A tryptophan set in a loop rich in serine and other polar residues is the only aromatic side chain in this site on the type 1 fimbria pilin of Atlantibacter. The rest of the site comprises strands, another loop and a short helical stretch. The binder is a nanobody, and residues are numbered sequentially along each chain rather than by an antibody scheme. All structures and binding outcomes here are computed, and none is measured.

Target sequence: MKKISRIAAVAALFATASAWAVNTSQDTSAVLTITGSVTQQNSACAVSLTKSSITLSSDVSNIVTQGEDATFIEPVAVSITDESGNWSQSCQQAIDQNQLAIRFTGTADNSEGSVLANMASTDGAASGVGVGIFSQAKQPISVNTGVMKLMDSNNGGIFGLQLVKLKNQTVTTGKVSSVVTVEIVRL

Starting nanobody: QVQLQESGGGTVQPGGSLKLSCSAAPEFPLRKYALGWFRQAPGQEREFVAGISKGGDSAYYADSVKGRFTISRDNAMNAVYLQMNSVKAEDTAVYYCAAKRVYRRSRSRPFEIYWGQGTQVTVSS

Predicted structure:
């Protein structure tokens, strides 16, 4: 019984320690689902993404506050093509002339509204954190209102994601879930 | 994985010509891909140079190279080419070939892109 009690206690401690161990290298893990966004506002230009689901994990002590530049980003590449997946002359010309941009729409955080809210609803959800959207240069892009200008370098662009602290909120570790829609806009 | 091999880079005088080639092994049929050329000068981001459709019936050029460069593909040779004419100092860069395929069955339209290792083009005056 003592040896069985040690095994049971070790199993309980392992379960508890696993919850605590998340805060060392994966204090907060996020799954960001990027829903498909075929824009209808732009003749013959469609957006494609390298990833439609992303897992983020961050040590809460190392993440930035919303509004600050990112320290690290998980990159997502965006490609602009015609509807068949080819490079298009009209889309390339619009990119070259700075006429196209990407907007990110989703549920904004309940502090400044600049980042994606944590939509996790189960026990163990993190609080005081959201998902920040950043340019390749690690500068913040506001959800719903900001745009990412397209760059000729990929016939598209690169944006990044990082977990961020919300202003005026206490951070707790846990799960993060968010959804963002990526869409083409005309400037 | 698709392994793209560029060749034909080197040094050329302004106003000269150079032809870049990019090929893949036969088990990686490039005919399924839109193909393109990109370039990166030191301290700059990689930029689009030229693209050619999967069917080969449409070619696309950045404004800076239009009229001077010609992209072509040869599906039998499993290759894509960039003919560079009337080259300028600003064409000095590492040139990368690319193969892109978009999967339209998902809302996010996932895509794959494969890159070569790059070939240096230097326009010396």
């Amino acid at each position: 019984m003592k040896k069985i009690s040690r095994i049971a206690a070790v199993a309980a401690l392992f379960a508890t320690a696993s919850a605590w161990a998340v805060n060392t290298s994966q204090d907060t893990s996020a799954v960001l689902t990027i829903t498909g966004s075929v824009t209808q506002q732009n003749s013959a230009c469609a957006v494609s993404l390298t990833k439609s689901s992303i897992t983020l994990s961050s040590d809460v002590s190392n993440i930035v506050t919303q509004g600050e530049d990112a320290t690290f980003i998980e990159p997502v590449a965006v490609s602009i093509t015609d509807e068949s997946g080819n490079w298009s002359q009209s889309c390339q010309q619009a990119i070259d002339q700075n006429q196209l941009a990407i907007r990110f729409t989703g549920t904004a955080d309940n502090s400044e509204g600049s980042v994606l809210a944590n939509m996790a609803s189960t026990d163990g959800a993190a609080s005081g954190v959201g998902v920040g959207i950043f340019s390749q240069a690690k500068q913040p892009i506001s959800v719903n209102t900001g745009v990412m200008k397209l760059m000729d370098s990929n016939n598209g662009g690169i944006f990044g994601l990082q977990l961020v602290k919300l202003k005026n909120q206490t951070v707790t570790t846990g799960k993060v879930s968010s959804v963002v829609t990526v869409e083409i806009v005309r400037l | 994985q698709v392994q793209l091999q560029e060749s034909g880079g080197g040094t050329v005088q302004p106003g000269g010509s150079l032809k870049l080639s990019c090929s893949a092994a036969p088990e990686f049929p490039l005919r399924k891909y839109a193909l393109g050329w990109f370039r990166q000068a030191p301290g700059q981001e990689r930029e689009f140079v030229a693209g050619i459709s999967k069917g080969g019936d449409s070619a696309y050029y950045a404004d800076s190279v239009k009229g001077r460069f010609t992209i072509s593909r040869d599906n039998a040779m499993n290759a894509v080419y960039l003919q560079m004419n009337s080259v300028k100092a600003e064409d000095t860069a590492v040139y990368y070939c690319a193969a892109k395929r978009v999967y339209r069955r998902s809302r996010s339209r996932p895509f794959e892109i494969y890159w070569g290792q790059g070939t240096q083009v230097t326009v010396s005056s």

The starting design has no reliable pose on the target. Each candidate carries several substitutions and is compared with the parent, the best design up to that point.

Provided L35Y+P110I is present, the binder's hold on the target is predicted to tighten greatly. A defined pose emerges, with Ile110 of CDR3 against target Lys51 and Ser52, and Tyr35 of CDR1 grazing target Trp87. Replacing proline frees the backbone and may help CDR3 lie along the target, although neither substitution is tested alone. This candidate becomes the parent.

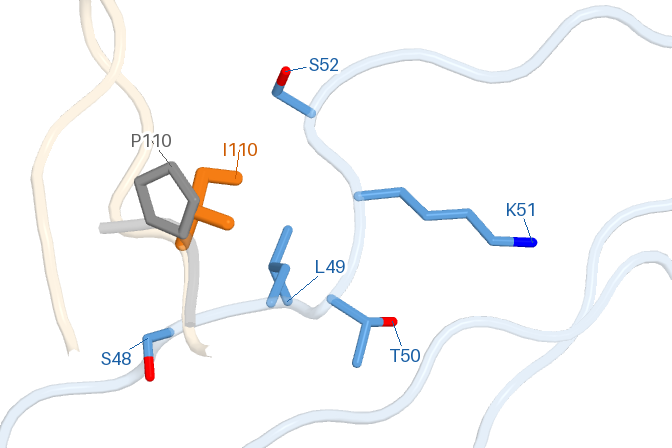
P110I beside target Ser48 to Ser52, with the old side chain gray, the new one orange and target residues blue. Only one of the repeated predictions is pictured each time, with dashes for its possible hydrogen bonds; the discussion ignores those that don't recur across predictions.

For predicted binding, Y35F+G36D is very harmful. Both CDR1 positions lightly touch target Trp87 in the parent, and the variant has no dependable pose. Aspartate adds bulk and charge beside an indole ring where glycine has neither, a plausible but unproven cause.

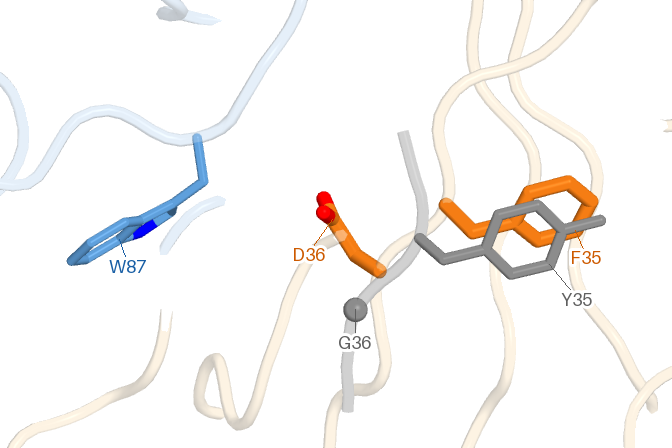
Y35F+G36D near target Trp87.

The G51L+Y60G variant should bind less tightly than the parent. In CDR2, Leu51 presses on target Trp87 where glycine only brushes it, while Gly60 gives up most of tyrosine's contact with that ring. Binder Ser108 and Ile110 gain packing on target Ser52 and Thr50, so the contacts alone do not explain the decline.

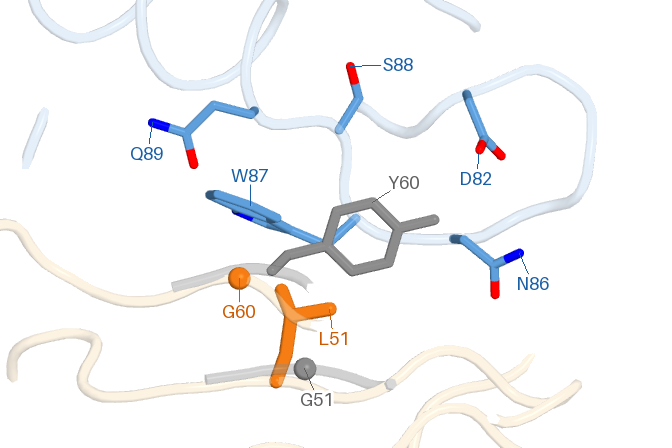
G51L+Y60G with target Asp82 and Asn86 to Gln89.

With Y35E+R105L+R109S, the modelled hold loosens. Glu35 gains a backbone hydrogen bond to target Trp87, and position 105 still skims target Ser52. In CDR3, Ser109 keeps the main-chain pairing with target Leu49 but loses arginine's contact with Ala46 and its hydrogen bond to the Glu83 backbone. Binder Arg104 takes over that bond, while Lys54 loses its own to the target Ser84 backbone. The shorter reach at 109 may contribute.

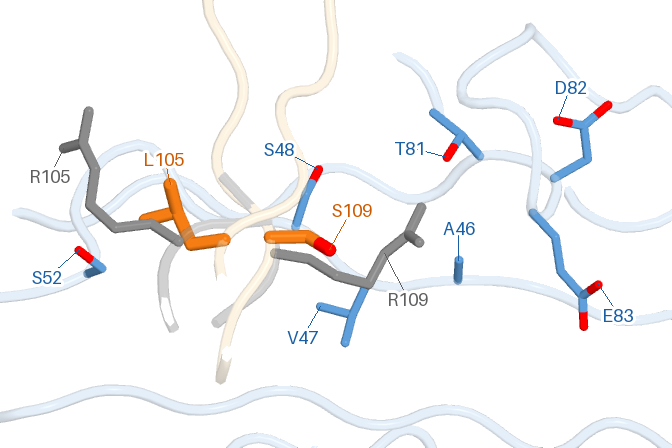
R105L and R109S with target Ala46 to Ser48, Ser52 and Thr81 to Glu83.

V102S+I110E+F111N is highly detrimental to computed binding, leaving no reliable pose. In the parent, Val102 rests on target Gly85 and Ile110 on Lys51 and Ser52. Phe111 covers target Ser48 to Thr50 and Ala77 to Ser79, and pairs its backbone with Leu49. Making all three CDR3 residues polar probably removes too much nonpolar packing, even with a glutamate available to the target's lysine.

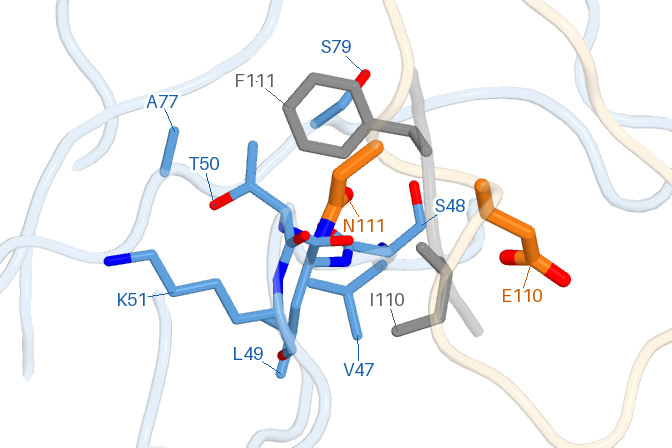
I110E and F111N laid onto the parent's pose, with target Val47 to Lys51, Ala77 and Ser79.

The A34D+K100G+I110V variant is expected to bind far more weakly than the parent, and it finds no settled pose. Glycine removes the CDR3 lysine that hydrogen-bonds to target Ser79 and lies against Thr81 and Trp87. Asp34 brings charge to a light contact with target Gly85 to Trp87, and Val110 shortens the side chain facing Lys51 and Ser52. Any of these could matter.

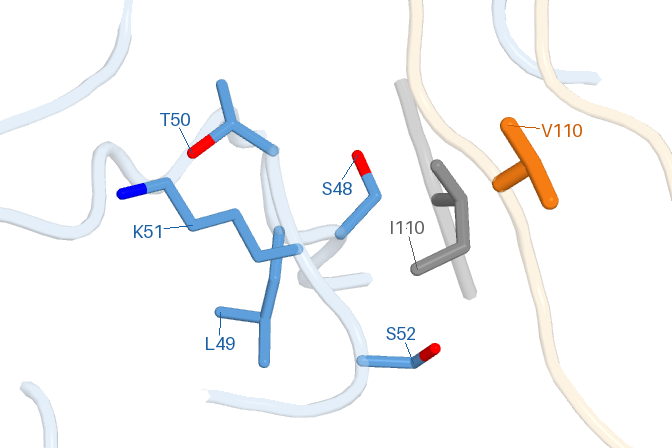
I110V laid onto the parent's pose, with target Ser48 to Ser52.

When K100H+V102S+R109V is present, the predicted hold slackens sharply and the pose becomes uncertain. Binder Lys100 and Arg109 both donate hydrogen bonds from long, flexible side chains, to target Ser79 and the Glu83 backbone respectively. Histidine may fall short of the first, and valine cannot form the second. Ser102 also offers less nonpolar surface to target Gly85.

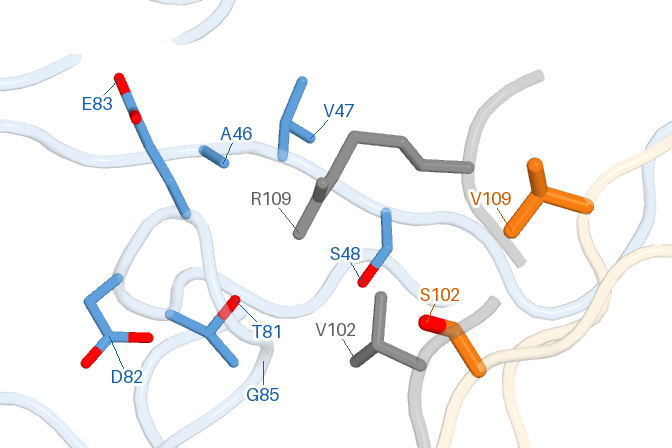
V102S and R109V laid onto the parent's pose, with target Ala46 to Ser48, Thr81 to Glu83 and Gly85.

For modelled binding, Y35F+S53E is harmful. Phe35 grazes target Trp87 as tyrosine does, and Glu53 in CDR2 makes fuller contact with target Asn86 than serine. However, the hydrogen bonds from binder Lys54 to target Ser84 and from binder Tyr61 to target Gln89 disappear, suggesting that CDR2 sits less well. Since Phe35 allows a pose here, Asp36 is the likelier culprit in Y35F+G36D.

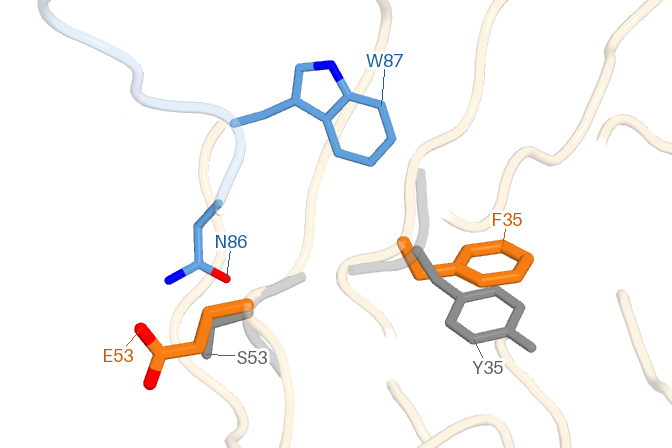
Y35F+S53E with target Asn86 and Trp87, the parent laid onto the variant's pose.

The S108R+R109S+F111Y variant should bind much less tightly than the parent, as no credible pose remains. Arg108 puts a large charged group where serine just reaches target Ser52, and Tyr111 adds a hydroxyl to the ring covering the target strands. R109S is compatible with a pose in an earlier candidate, so the other substitutions probably contribute.

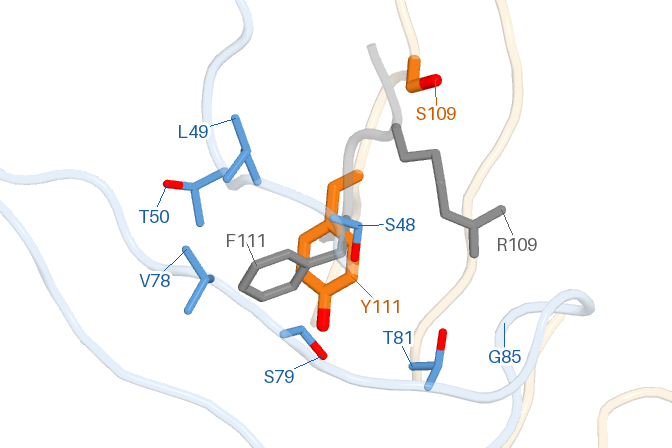
R109S and F111Y laid onto the parent's pose, with target Ser48 to Thr50, Val78, Ser79, Thr81 and Gly85.

Given A34F+S53G+R105E, the computed hold weakens. Phe34 and Gly53 lose the light contacts of alanine and serine with the target's Trp87 loop, while Glu105 brushes target Ser52 just as arginine does. The hydrogen bonds from binder Lys54 to target Ser84 and from Tyr61 to Gln89 are again lost, consistent with a poorer fit along this loop.

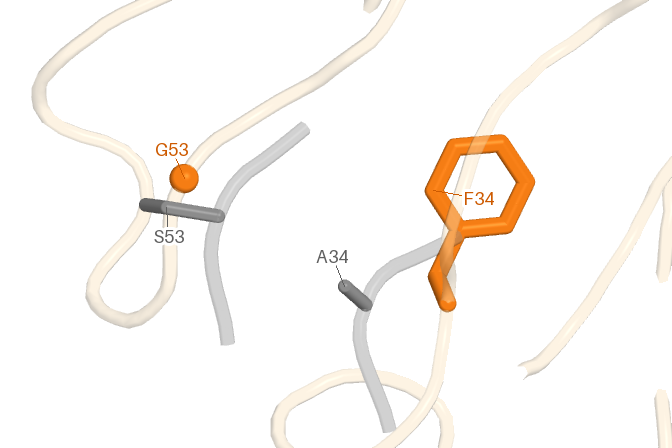
A34F and S53G, with the parent laid onto the variant's pose and no target residue close enough to be drawn.

Y35F+Y60F+F111W is unfavorable for predicted binding. Trp111 keeps phenylalanine's contacts and adds hydrogen bonds to the backbone of target Ser48 and Ala77. Phe60 extends its packing from target Trp87 to Gln89, and Phe35 still grazes Trp87. Only the backbone hydrogen bond from binder Tyr61 to target Gln89 is lost, so the contacts give little explanation for the outcome.

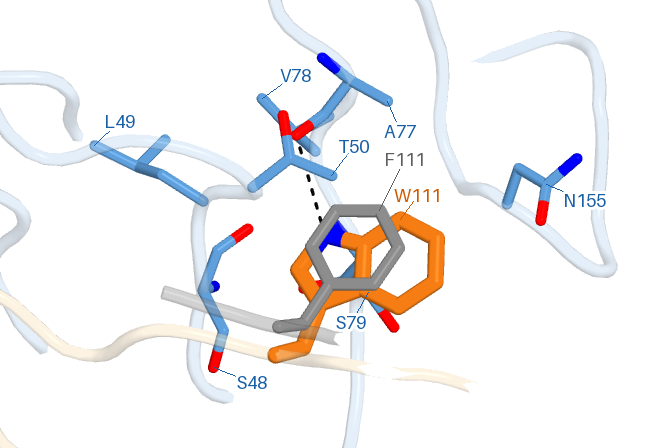
F111W with target Ser48 to Thr50, Ala77 to Ser79 and Asn155.

The A59T+Y60A+S108T variant is expected to bind more tightly than the parent. In CDR2, Ala60 lies against target Ser88 and Gln89 in place of tyrosine's contact with Trp87, and Thr59 newly brushes Gln89. In CDR3, Thr108 firms up the contact with target Ser52 and hydrogen-bonds to the backbone of target Ile34. Binder Ala34 now packs against Trp87, and Ile110 reaches target Thr50. The binder may seat more closely overall, though no single substitution can be credited. This candidate becomes the parent.

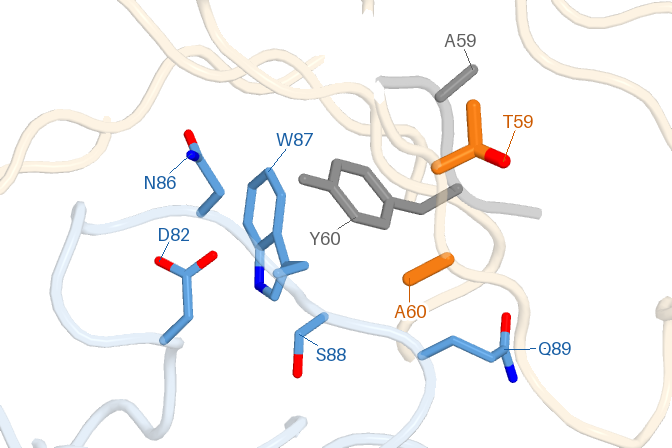
A59T+Y60A with target Asp82 and Asn86 to Gln89.

Provided S53T+K54Y is present, the hold is predicted to loosen. Thr53 preserves serine's packing on target Asn86, but Tyr54 merely skims that residue. Lysine's hydrogen bond to the target Ser84 backbone and its main-chain bond to Asn86 are both lost, suggesting that an aromatic ring suits this polar loop poorly.

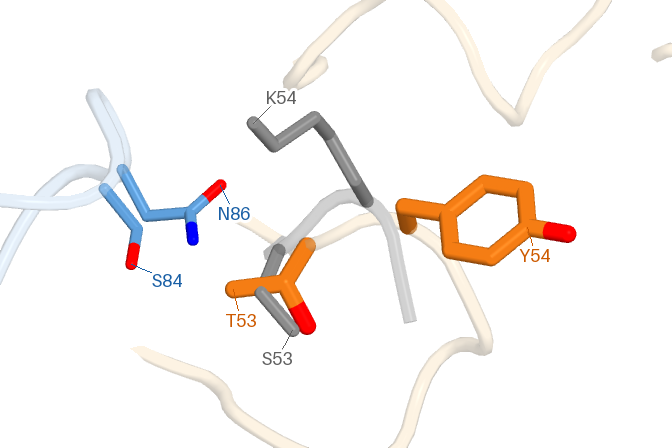
S53T+K54Y with target Ser84 and Asn86.

For computed binding, S53I+R104Q+T108S is severely harmful, and the pose is no longer dependable. Ile53 places a bulky hydrophobe by target Asn86, and Ser108 removes a methyl group from the residue contacting target Ile34 and Ser52. Binder Arg104 has no steady contact to lose. The previous parent holds a pose with Ser108, so that reversion alone seems an unlikely cause.

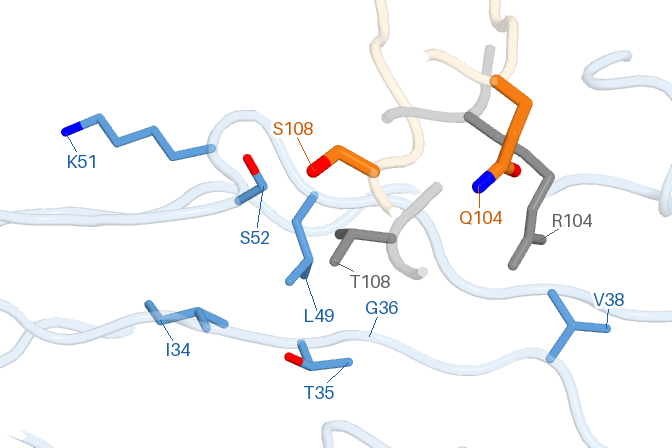
R104Q and T108S laid onto the parent's pose, with target Ile34 to Gly36, Val38, Leu49, Lys51 and Ser52.

The A34R+F111L variant should bind far less tightly than the parent, and it lacks a reliable pose. Arginine may crowd the spot where binder Ala34 meets target Trp87. Leucine remains hydrophobic but lacks the flat ring that Phe111 spreads across target Ser48 to Thr50 and Ala77 to Ser79. The two effects cannot be separated.

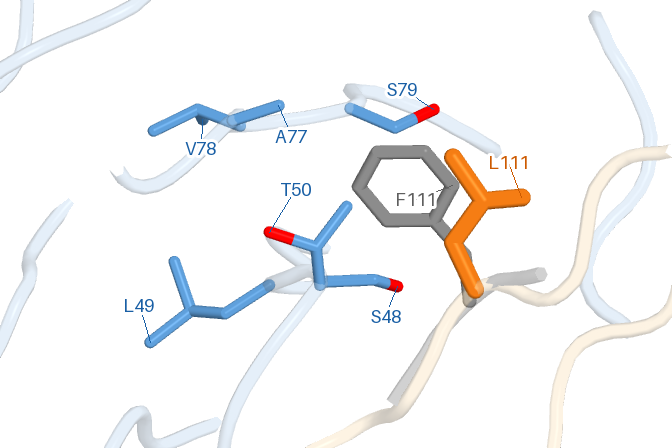
F111L laid onto the parent's pose, with target Ser48 to Thr50 and Ala77 to Ser79.

The best design overall carries L35Y+A59T+Y60A+S108T+P110I. Its predicted binding is far better than that of the start, with moderate confidence in the interface.

Final nanobody: QVQLQESGGGTVQPGGSLKLSCSAAPEFPLRKYAYGWFRQAPGQEREFVAGISKGGDSTAYADSVKGRFTISRDNAMNAVYLQMNSVKAEDTAVYYCAAKRVYRRSRTRIFEIYWGQGTQVTVSS

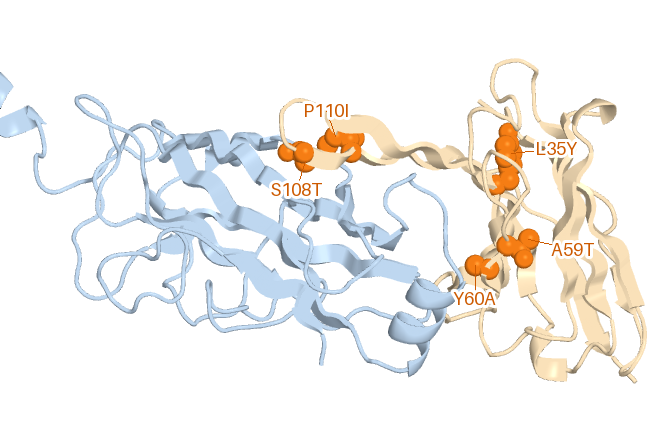
The final complex, with the target pale blue, the binder pale orange and side chains that differ from the start as orange spheres.

The predictions favor a binder that engages two neighboring surfaces. On the target strands, CDR3 pairs its backbone with Leu49 through Arg109 and Phe111. The preferred side chains are threonine at 108 to reach target Ile34, a long hydrogen-bond donor at 109 for the Asp82 and Glu83 backbone, isoleucine at 110 against Thr50 to Ser52, and phenylalanine at 111 across both strands.

At the loop, target Trp87 is surrounded by binder Ala34, framework Phe38 and Phe48, and Lys100, which also hydrogen-bonds to target Ser79. Binder Val102 covers target Gly85, Ser53 and Lys54 engage Ser84 and Asn86, and a small Ala60 and the Tyr61 backbone meet Gln89. Binder Asp63 lies near target Asp96, a possible repulsion that remains untested.

The models disfavor candidates that put bulk or charge at binder positions 34 and 36, replace Ser53, Lys54, Lys100 or Arg109, or exchange Phe111, even for another aromatic residue. Because every substitution is tested in combination, these preferences are inferences, and added contacts alone do not ensure better predicted binding.